# Substitutions in a nanobody designed against a Natrialbaceae metal-dependent transcriptional regulator

Target, a metal-dependent transcriptional regulator from Natrialbaceae (possibly one domain of it): MTDASQYLLVCYLAAEDGAESVSPGYVADELDRSPAVATETLQRLAEEGYLTYEPYDGATLTASGRETAAELYESYAVLATFFRDILELEDPEREAMALAGSVSTLVTERVADTLLETEDADSVDVPARQSTTENR

Starting nanobody, numbered sequentially rather than by an antibody scheme: QVQLQESGGGLVQPGGSLRLSCAASGSDWLALGTGWYRQDPGKGRELVALIRLSGRLKYAGSVKGRFTISRDNAKNTVYLEMSSLKPEDTAVYYCNAFMVDKDLNLASFWGQGTQVTVSS

Computed backbone of the complex, before any changes:
């Protein structure tokens, strides 16, 4: 249920790092799950059409799975960055992964707006902007 | 590696119209905001229009009602429709995208700039 989003997101992040597929062991380690639970979840997601799963080759996102995971990634990236830069949490990626699929689009978008405005303010407020050259 | 390519600048008479385009390529970065800035000689860059990840828009007061920013996600392109152009709109227009990558690095990317000149 909520675990499904985390599994898709792990597969997506691994693919963005160049992985052709992911093993149940890799996913279990990333999500602190047993290998048996990871295998069962990957098989269910494969039956639902989000990925292909082969015992020896691992899991690979389908086009449908990638589209879904990309939406999860938007929320994940925004939240993890907010946790890191604004809340200064020790493990922002773990916190964002725990919320995968549980945060509304509206909340994600407002957090993204906050990040954008905070970074602009920091850039603009760099000393000597008003009376010196563009560089710092 | 994000590359932003601007197009659509040029010379136009007062009251005329132009459409600027900013095409993004070569990246799996997530854009939190993409916008247009303009720069007069000897001054810093000023925000003209911004479109956020949410689709919410922001305009400089001097262009509100005359300029429209929009996005075509299928083409990874952001547009600035400029109408009722005034000589004061003469500037180099830059596309900017504020983005996050898969490793959660934040960065701004800028296009090369496109000249807009409004004169008779």
């Amino acid at each position: 249920m909520t675990d499904a989003s985390q599994y898709l997101l792990v597969c997506y992040l691994a693919a963005e790092d160049g992985a052709e597929s992911v093993s149940p062991g890799y996913v279990a380690d990333e999500l602190d799950r047993s290998p048996a639970v990871a295998t069962e979840t990957l098989q269910r997601l494969a039956e639902e059409g989000y990925l292909t799963y082969e015992p020896y080759d691992g899991a690979t996102l389908t086009a449908s799975g990638r589209e879904t995971a990309a939406e999860l990634y938007e929320s994940y990236a925004v939240l993890a960055t907010f946790f890191r830069d604004i809340l200064e949490l020790e493990d922002p990626e773990r916190e964002a992964m725990a919320l995968a699929g549980s945060v509304s689009t509206l909340v994600t978008e407002r957090v993204a707006d906050t990040l954008l405005e905070t970074e602009d303010a920091d850039s603009v407020d760099v000393p000597a902007r008003q009376s010196t050259t563009e560089n710092r | 590696q994000v590359q932003l390519q601007e197009s659509g600048g040029g010379l136009v008479q007062p009251g005329g119209s132009l459409r600027l385009s900013c095409a993004a390529s070569g990246s799996d970065w997530l854009a939190l905001g993409t916008g247009w800035y303009r720069q007069d000689p000897g001054k810093g860059r000023e925000l003209v229009a911004l479109i956020r990840l949410s689709g919410r828009l922001k305009y400089a007061g001097s262009v509100k009602g005359r300029f429209t920013i929009s996005r075509d996600n299928a083409k990874n392109t952001v547009y600035l429709e400029m109408s009722s152009l005034k000589p004061e709109d003469t500037a180099v227009y830059y596309c900017n995208a504020f983005m996050v990558d898969k490793d959660l690095n934040l960065a701004s990317f800028w296009g090369q700039g496109t000249q807009v000149t409004v004169s008779s």

Every structure and binding outcome here was predicted, and nothing was measured.

## Round 1: Arg52Pro + Leu106Phe

Arg52Pro + Leu106Phe made the modelled interaction far weaker than that of the starting design. In the binder's CDR2, Arg52 had formed salt bridges with target Asp113 and Glu117 and rested against Leu116. In CDR3, Leu106 had lain against target Thr81. The variant could not be placed reliably on the target. Proline removes the positive charge and constrains the backbone, while phenylalanine needs more room than leucine, so either could have been responsible. The starting design remained the running best.

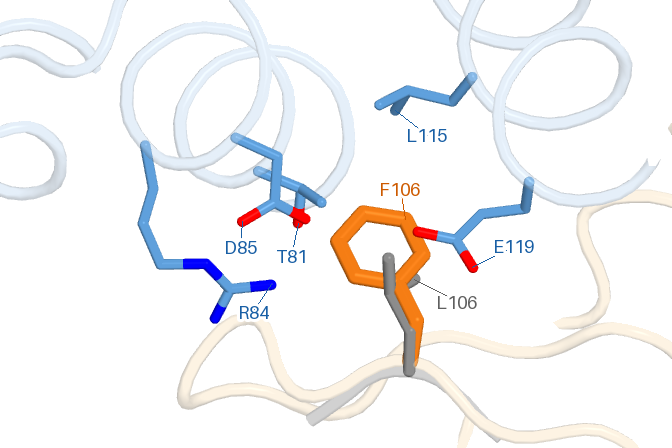
Leu106Phe, laid onto the earlier design's pose near target Thr81, Arg84 and Asp85, with the old side chain gray, the new one orange and target residues blue. These views use one predicted model apiece and draw its polar contacts as dashes; the discussion ignores those that don't recur across predictions.

## Round 2: Ser54Asn

Computed binding went down sharply with Ser54Asn. The small CDR2 serine had sat against target Glu109, and with asparagine no dependable binding pose emerged. Both side chains are polar, which suggests that the extra bulk was the difficulty. Serine was retained.

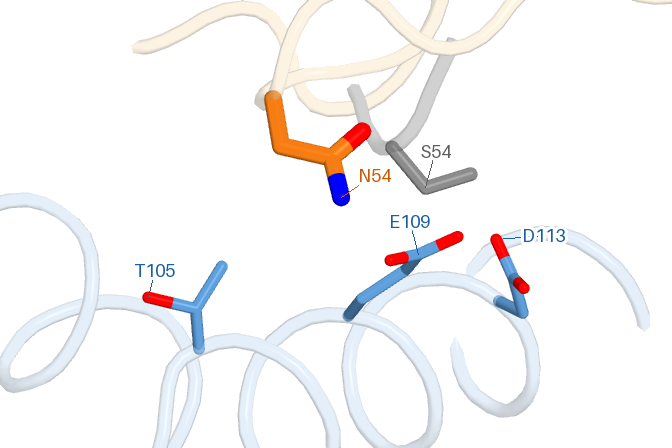
Ser54Asn beside target Thr105, Glu109 and Asp113.

## Round 3: Lys58Asn

Lys58Asn was computed to be favorable and was carried forward. Neither residue at this CDR2 position touched the target consistently, but the binder settled into a different pose. Its Asp103 gained a backbone hydrogen bond to target Arg84, while Leu50 left target Leu116 and Asp101 lost its backbone hydrogen bond to target Tyr73. The benefit was presumably indirect, since this exchange of contacts did not clearly explain it.

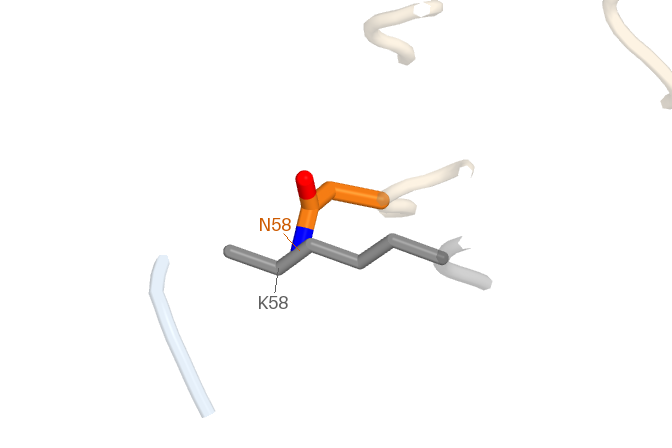
Lys58Asn, with no target residue close enough to be drawn.

## Round 4: Leu53Tyr

With Leu53Tyr, the modelled interaction got stronger. Leucine at this CDR2 position had reached only target Ala112. Tyrosine kept that contact, extended across Glu74, Thr108 and Glu109, and made a hydrogen bond to Glu74. The binder's Leu32 also came to rest on target Ala112.

Tyrosine probably suited this helical surface because its ring could cover the nonpolar parts of several side chains while its hydroxyl could pair with a carboxylate. The variant, now carrying Asn58 and Tyr53, became the running best.

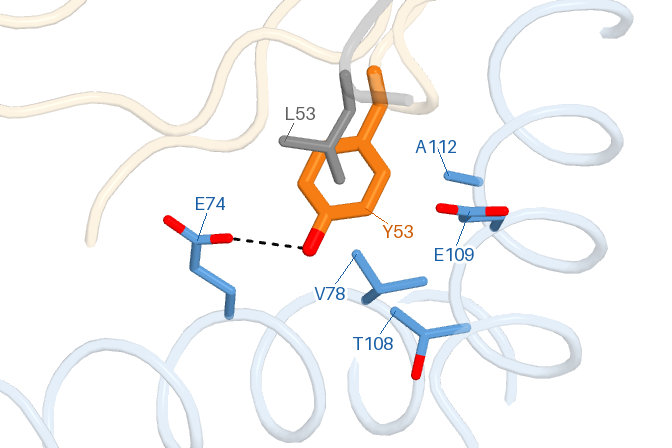
Leu53Tyr among target Glu74, Val78, Thr108, Glu109 and Ala112.

## Round 5: Ser108Leu

Ser108Leu sent computed binding steeply down. The CDR3 serine had been hydrogen-bonded to target Glu119, whereas leucine found no lasting partner. As the pose moved, binder Tyr53 lost its packing against target Glu74 and Thr108, and binder Leu32 left Ala112. New contacts from binder Arg52 to target Glu117 and from binder Leu106 to Glu119 evidently did not compensate. A hydrophobic side chain may have been poorly suited to this acidic loop, and Ser108 stayed.

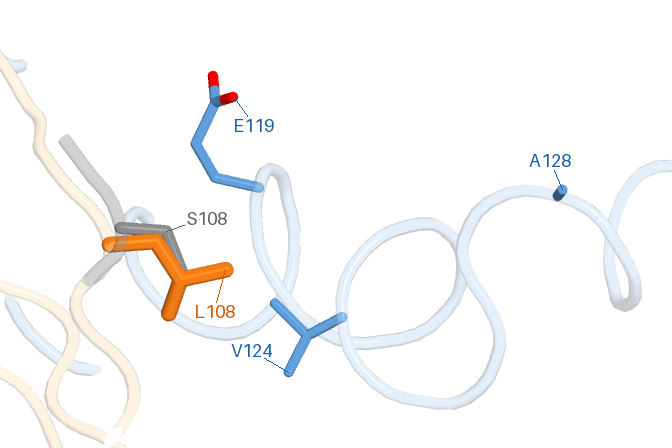
Ser108Leu near target Glu119, Val124 and Ala128.

## Round 6: Tyr53Gln

Tyr53Gln was computed to be strongly unfavorable. Tyrosine had spanned target Glu74, Thr108, Glu109 and Ala112, but the glutamine variant gave no trustworthy pose. Glutamine can donate hydrogen bonds, yet it lacks the nonpolar surface of tyrosine or even the original leucine. Taken together, these residues suggested that position 53 needed hydrophobic packing first, with the bond to Glu74 an added benefit. The running best kept its tyrosine.

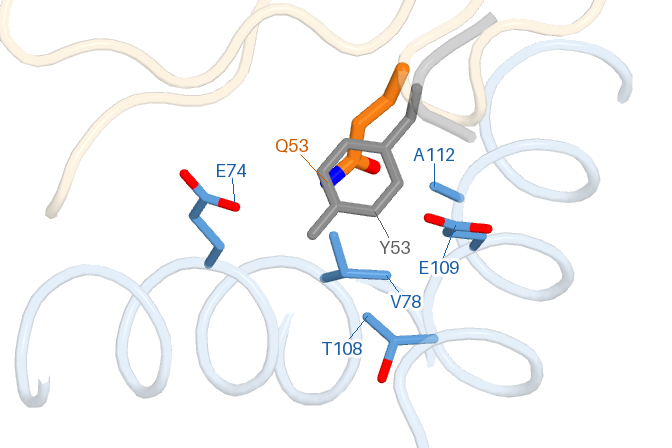
Tyr53Gln facing target Glu74, Thr108, Glu109 and Ala112.

## Round 7: Asp101Gly + Asn105Arg

Computed binding went up with Asp101Gly + Asn105Arg, and both CDR3 substitutions entered the running best. Before and after, position 101 only grazed target Tyr73 and position 105 only grazed target Arg84. The contacts changed elsewhere: binder Lys102 settled against target Glu16 and hydrogen-bonded to its backbone, while binder Leu32 and Leu106 lost touch with target Ala112 and Leu115, respectively.

The pair made the loop more positive, which may have suited the acidic target, and glycine may have let Lys102 reposition. Neither substitution was tried alone, so the credit could not be divided.

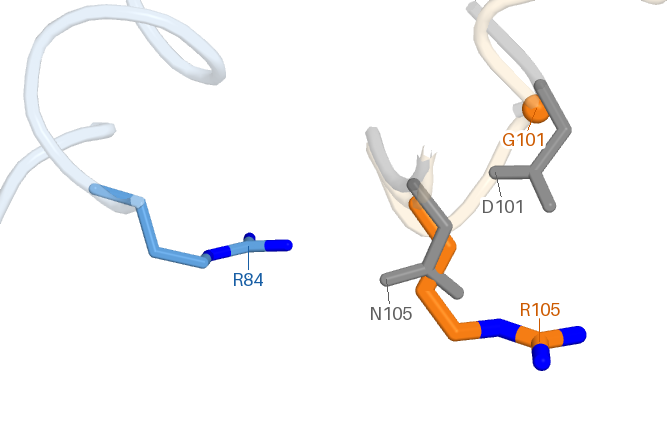
Asp101Gly + Asn105Arg, with target Arg84 drawn.

## Round 8: Phe98Ile

Phe98Ile left the modelled interaction essentially unchanged. The CDR3 phenylalanine had covered target Leu115, Leu116 and Glu119, and the smaller isoleucine kept all but Leu115. In the adjusted pose, binder Val100 met target Thr81 and binder Leu104 met Tyr76, while Lys102 lost its packing on Glu16 and Ser108 its bond to Glu119. These changes appeared to balance, suggesting that an aliphatic side chain could stand in for the ring. The substitution was not adopted.

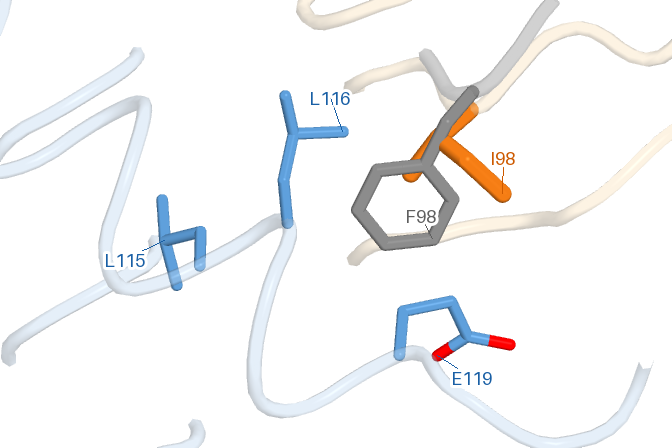
Phe98Ile against target Leu115, Leu116 and Glu119.

## Round 9: Ser108Arg

Computed binding held about level with Ser108Arg. Arginine replaced the serine's hydrogen bond to target Glu119 with salt bridges to Glu119 and Asp120, and a change of pose let binder Arg52 pair with target Glu117. Exposed salt bridges often return little once the costs of shedding water and ordering a long side chain are paid, which may explain the result. The running best was unaltered.

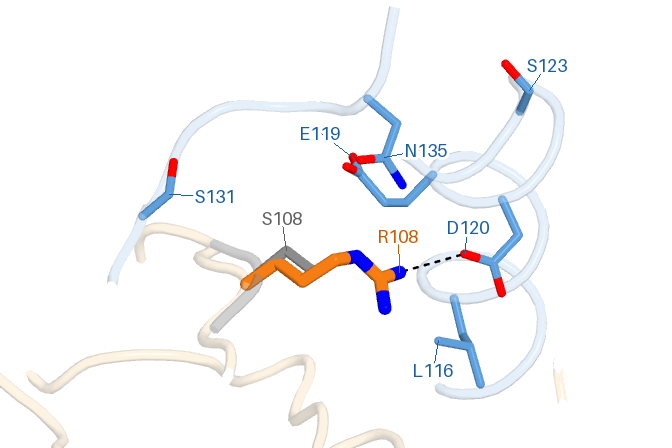
Ser108Arg near target Leu116, Glu119, Asp120 and Ser123.

## Round 10: Ser108Thr

Ser108Thr was computed to be roughly neutral and was not kept. Threonine gave up the hydrogen bond to target Glu119 and merely brushed that residue and Gln130. Binder Lys102 also stopped packing on target Glu16. The serine's bond therefore seemed dispensable. Since serine, threonine and arginine were all tolerated and leucine was not, polarity probably mattered more here than any particular contact.

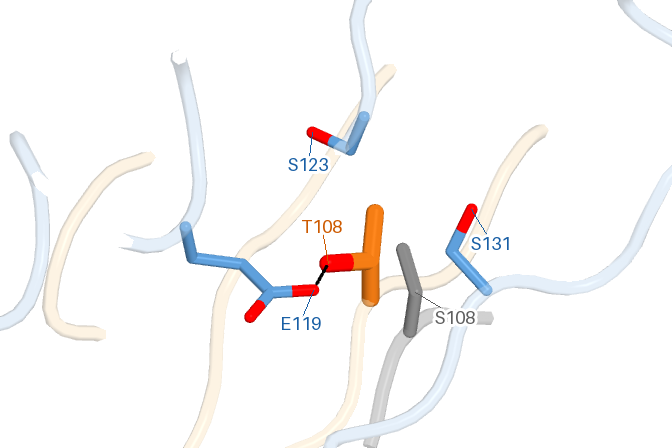
Ser108Thr near target Glu119, Ser123 and Ser131.

## Round 11: Leu106Ser

The modelled interaction was about as strong with Leu106Ser as without it. The binder traded leucine's packing on target Thr81 for a hydrogen bond from serine to Asp85. It also shifted, bringing Val100 onto target Thr81, Leu104 onto Tyr76 and Arg52 into a salt bridge with Glu117, while Ser108 released Glu119. Val100 may have made up for the lost packing. With no clear gain, Leu106 stayed.

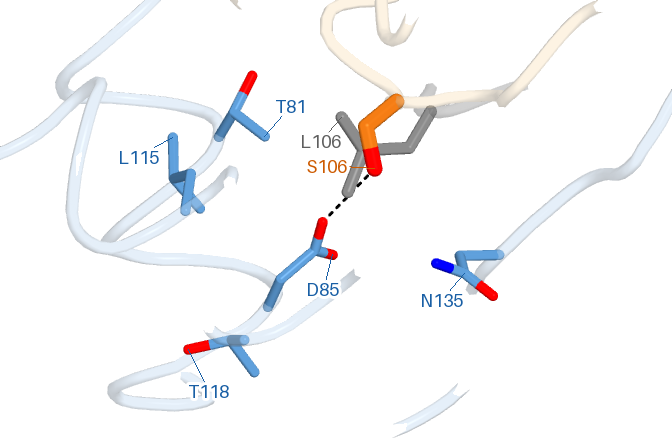
Leu106Ser near target Thr81, Asp85 and Leu115.

## Round 12: Tyr59Asp

Tyr59Asp made no appreciable difference to computed binding. The pose moved, but neither residue at this CDR2 position made a persistent contact with the target. An added negative charge was apparently tolerable away from the interface. The running best kept Tyr59.

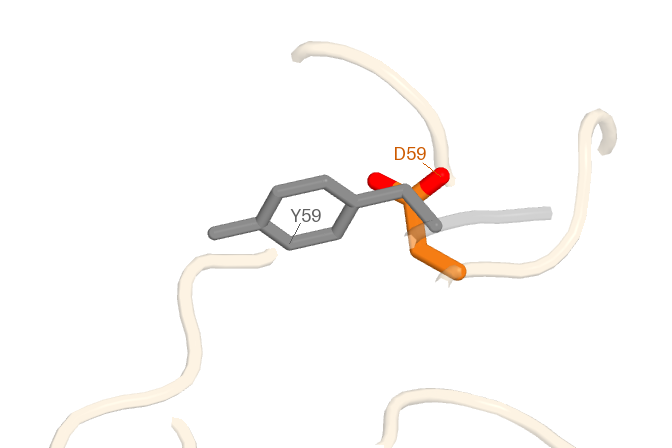
Tyr59Asp, with no target residue near enough to be shown.

## Round 13: Arg52Tyr

The modelled interaction got much weaker with Arg52Tyr. Arginine had formed a salt bridge with target Asp113 while lying against Leu116, and the tyrosine variant had no convincing pose. Tyrosine offers packing surface but cannot replace the charge. Together with round 1, this suggested that the pairing with Asp113 helped anchor CDR2, although the proline had never been tested alone. Arg52 remained.

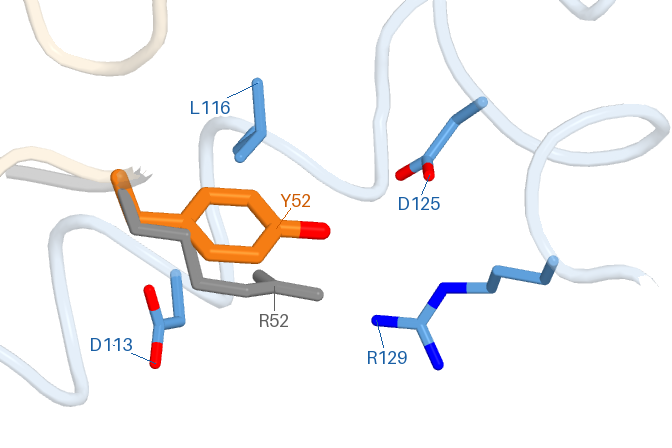
Arg52Tyr, laid onto the earlier design's pose, near target Asp113 and Leu116.

## Round 14: Asp103Tyr

Asp103Tyr lowered computed binding and was discarded. The CDR3 aspartate had hydrogen-bonded through its backbone to target Arg84, whereas tyrosine only skimmed Arg84 and Asp17. The binder moved, losing the backbone bond from Leu104 to target Thr81 and the packing of Lys102 on Glu16 and Tyr53 on Thr108. Because Asp103 had bonded through its main chain, the bulky replacement probably acted by disturbing the loop's shape or placement.

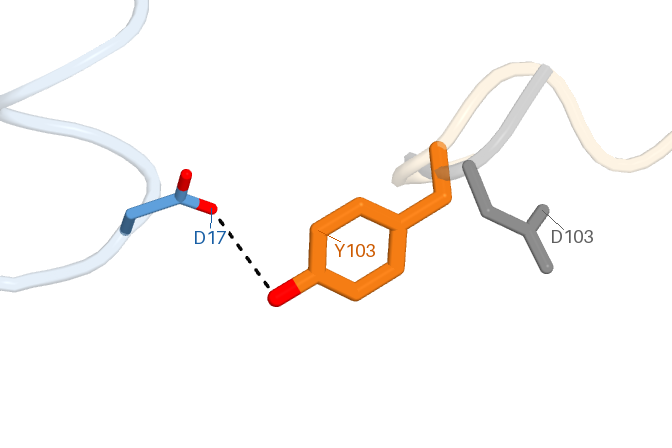
Asp103Tyr near target Asp17.

## Round 15: Gly33Gln

Gly33Gln was computed to be unfavorable. The CDR1 glycine had scarcely reached target Leu116, and glutamine packed against it. In the altered pose, binder Leu32 gained target Ala112 and Leu116, Lys102 formed a salt bridge with Asp17, and Arg56 moved away from the like-charged Arg110. However, binder Tyr53 left Ala112 and Phe98 left Leu115. Filling the space may have displaced better-placed contacts, and glycine was retained.

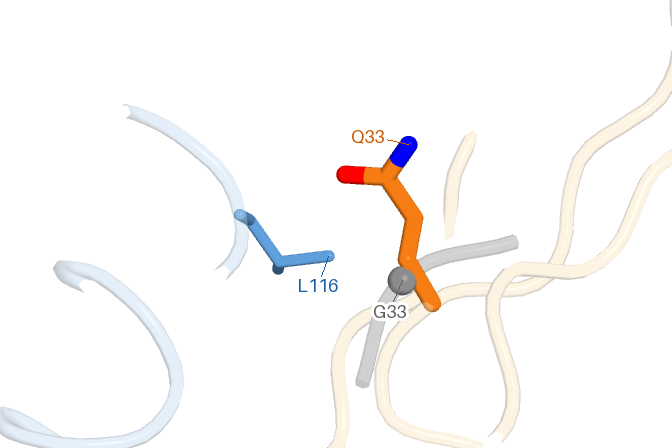
Gly33Gln beside target Leu116.

## Round 16: Leu30Phe + Leu32Ile

Computed binding went down with Leu30Phe + Leu32Ile, although both CDR1 positions touched more of the target. Leu30 had rested on target Glu74, and phenylalanine added Tyr73, Ala77 and Val78. Leu32 had rested on target Leu115, and isoleucine added Ala112 and Leu116. The pose changed, however, pulling binder Phe98 off Leu115 and breaking the bond from Ser108 to Glu119. Similar losses had been tolerated in round 8, so the contacts did not fully explain the decline. Neither substitution could be singled out, and both were dropped.

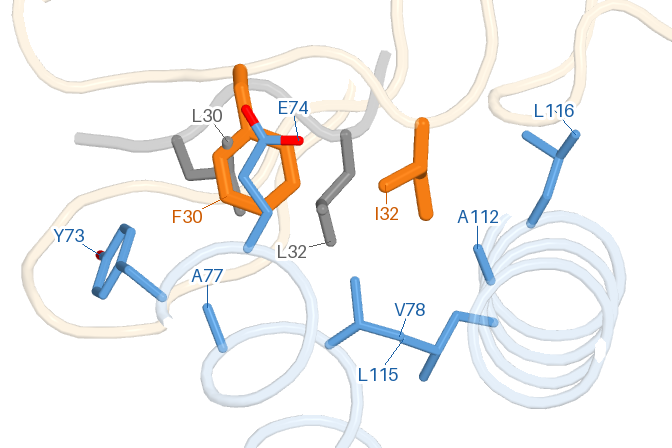
Leu30Phe + Leu32Ile against target Tyr73, Glu74, Ala77, Val78, Ala112, Leu115 and Leu116.

## The final design

The best design overall came from round 7 and carried Leu53Tyr + Lys58Asn + Asp101Gly + Asn105Arg. Its computed binding was far above that of the starting design, and its interface was predicted with moderate confidence.

Final sequence: QVQLQESGGGLVQPGGSLRLSCAASGSDWLALGTGWYRQDPGKGRELVALIRYSGRLNYAGSVKGRFTISRDNAKNTVYLEMSSLKPEDTAVYYCNAFMVGKDLRLASFWGQGTQVTVSS

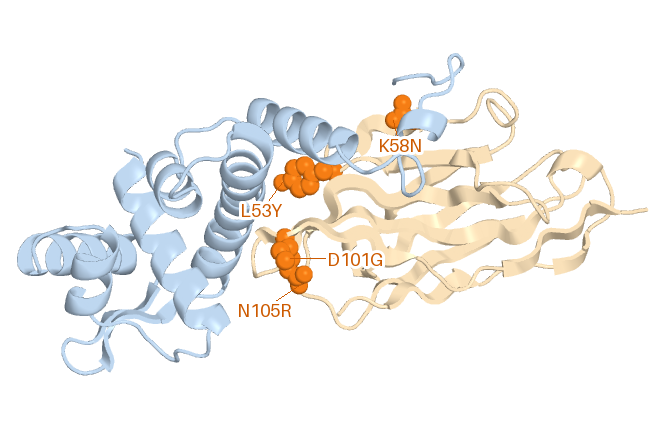
The whole final complex, with the target pale blue, the binder pale orange and the side chains that differ from the start as orange spheres.

## What this target wants from a binder

The predictions favored a closely fitted CDR2: a positive arginine at 52 opposite target Asp113, a tyrosine at 53 spanning Glu74, Thr108, Glu109 and Ala112, and a small serine at 54 against Glu109. Binder Arg56 also paired with Asp113 but was never varied. Hydrophobic side chains at binder positions 32 and 98 covered the patch around target Leu115 and Leu116, with phenylalanine or isoleucine serving at 98.

In CDR3, the predictions favored the Gly101 and Arg105 pair, with Lys102 against target Glu16 and the backbones of Asp103 and Leu104 bonded to the helix bearing Thr81 and Arg84. Position 106 accepted leucine or serine, and position 108 accepted each polar residue tried. Outside the contact surface, Asn58 was preferred to lysine.

The changes to avoid, on these predictions, were removing the charge at 52, giving up nonpolar surface at 53, adding bulk at 33, 54 or 103, placing leucine at 108, and combining Phe30 with Ile32. Extra contacts at a substituted residue did not by themselves raise computed binding, so each substitution had to be judged by its effect on the whole interface.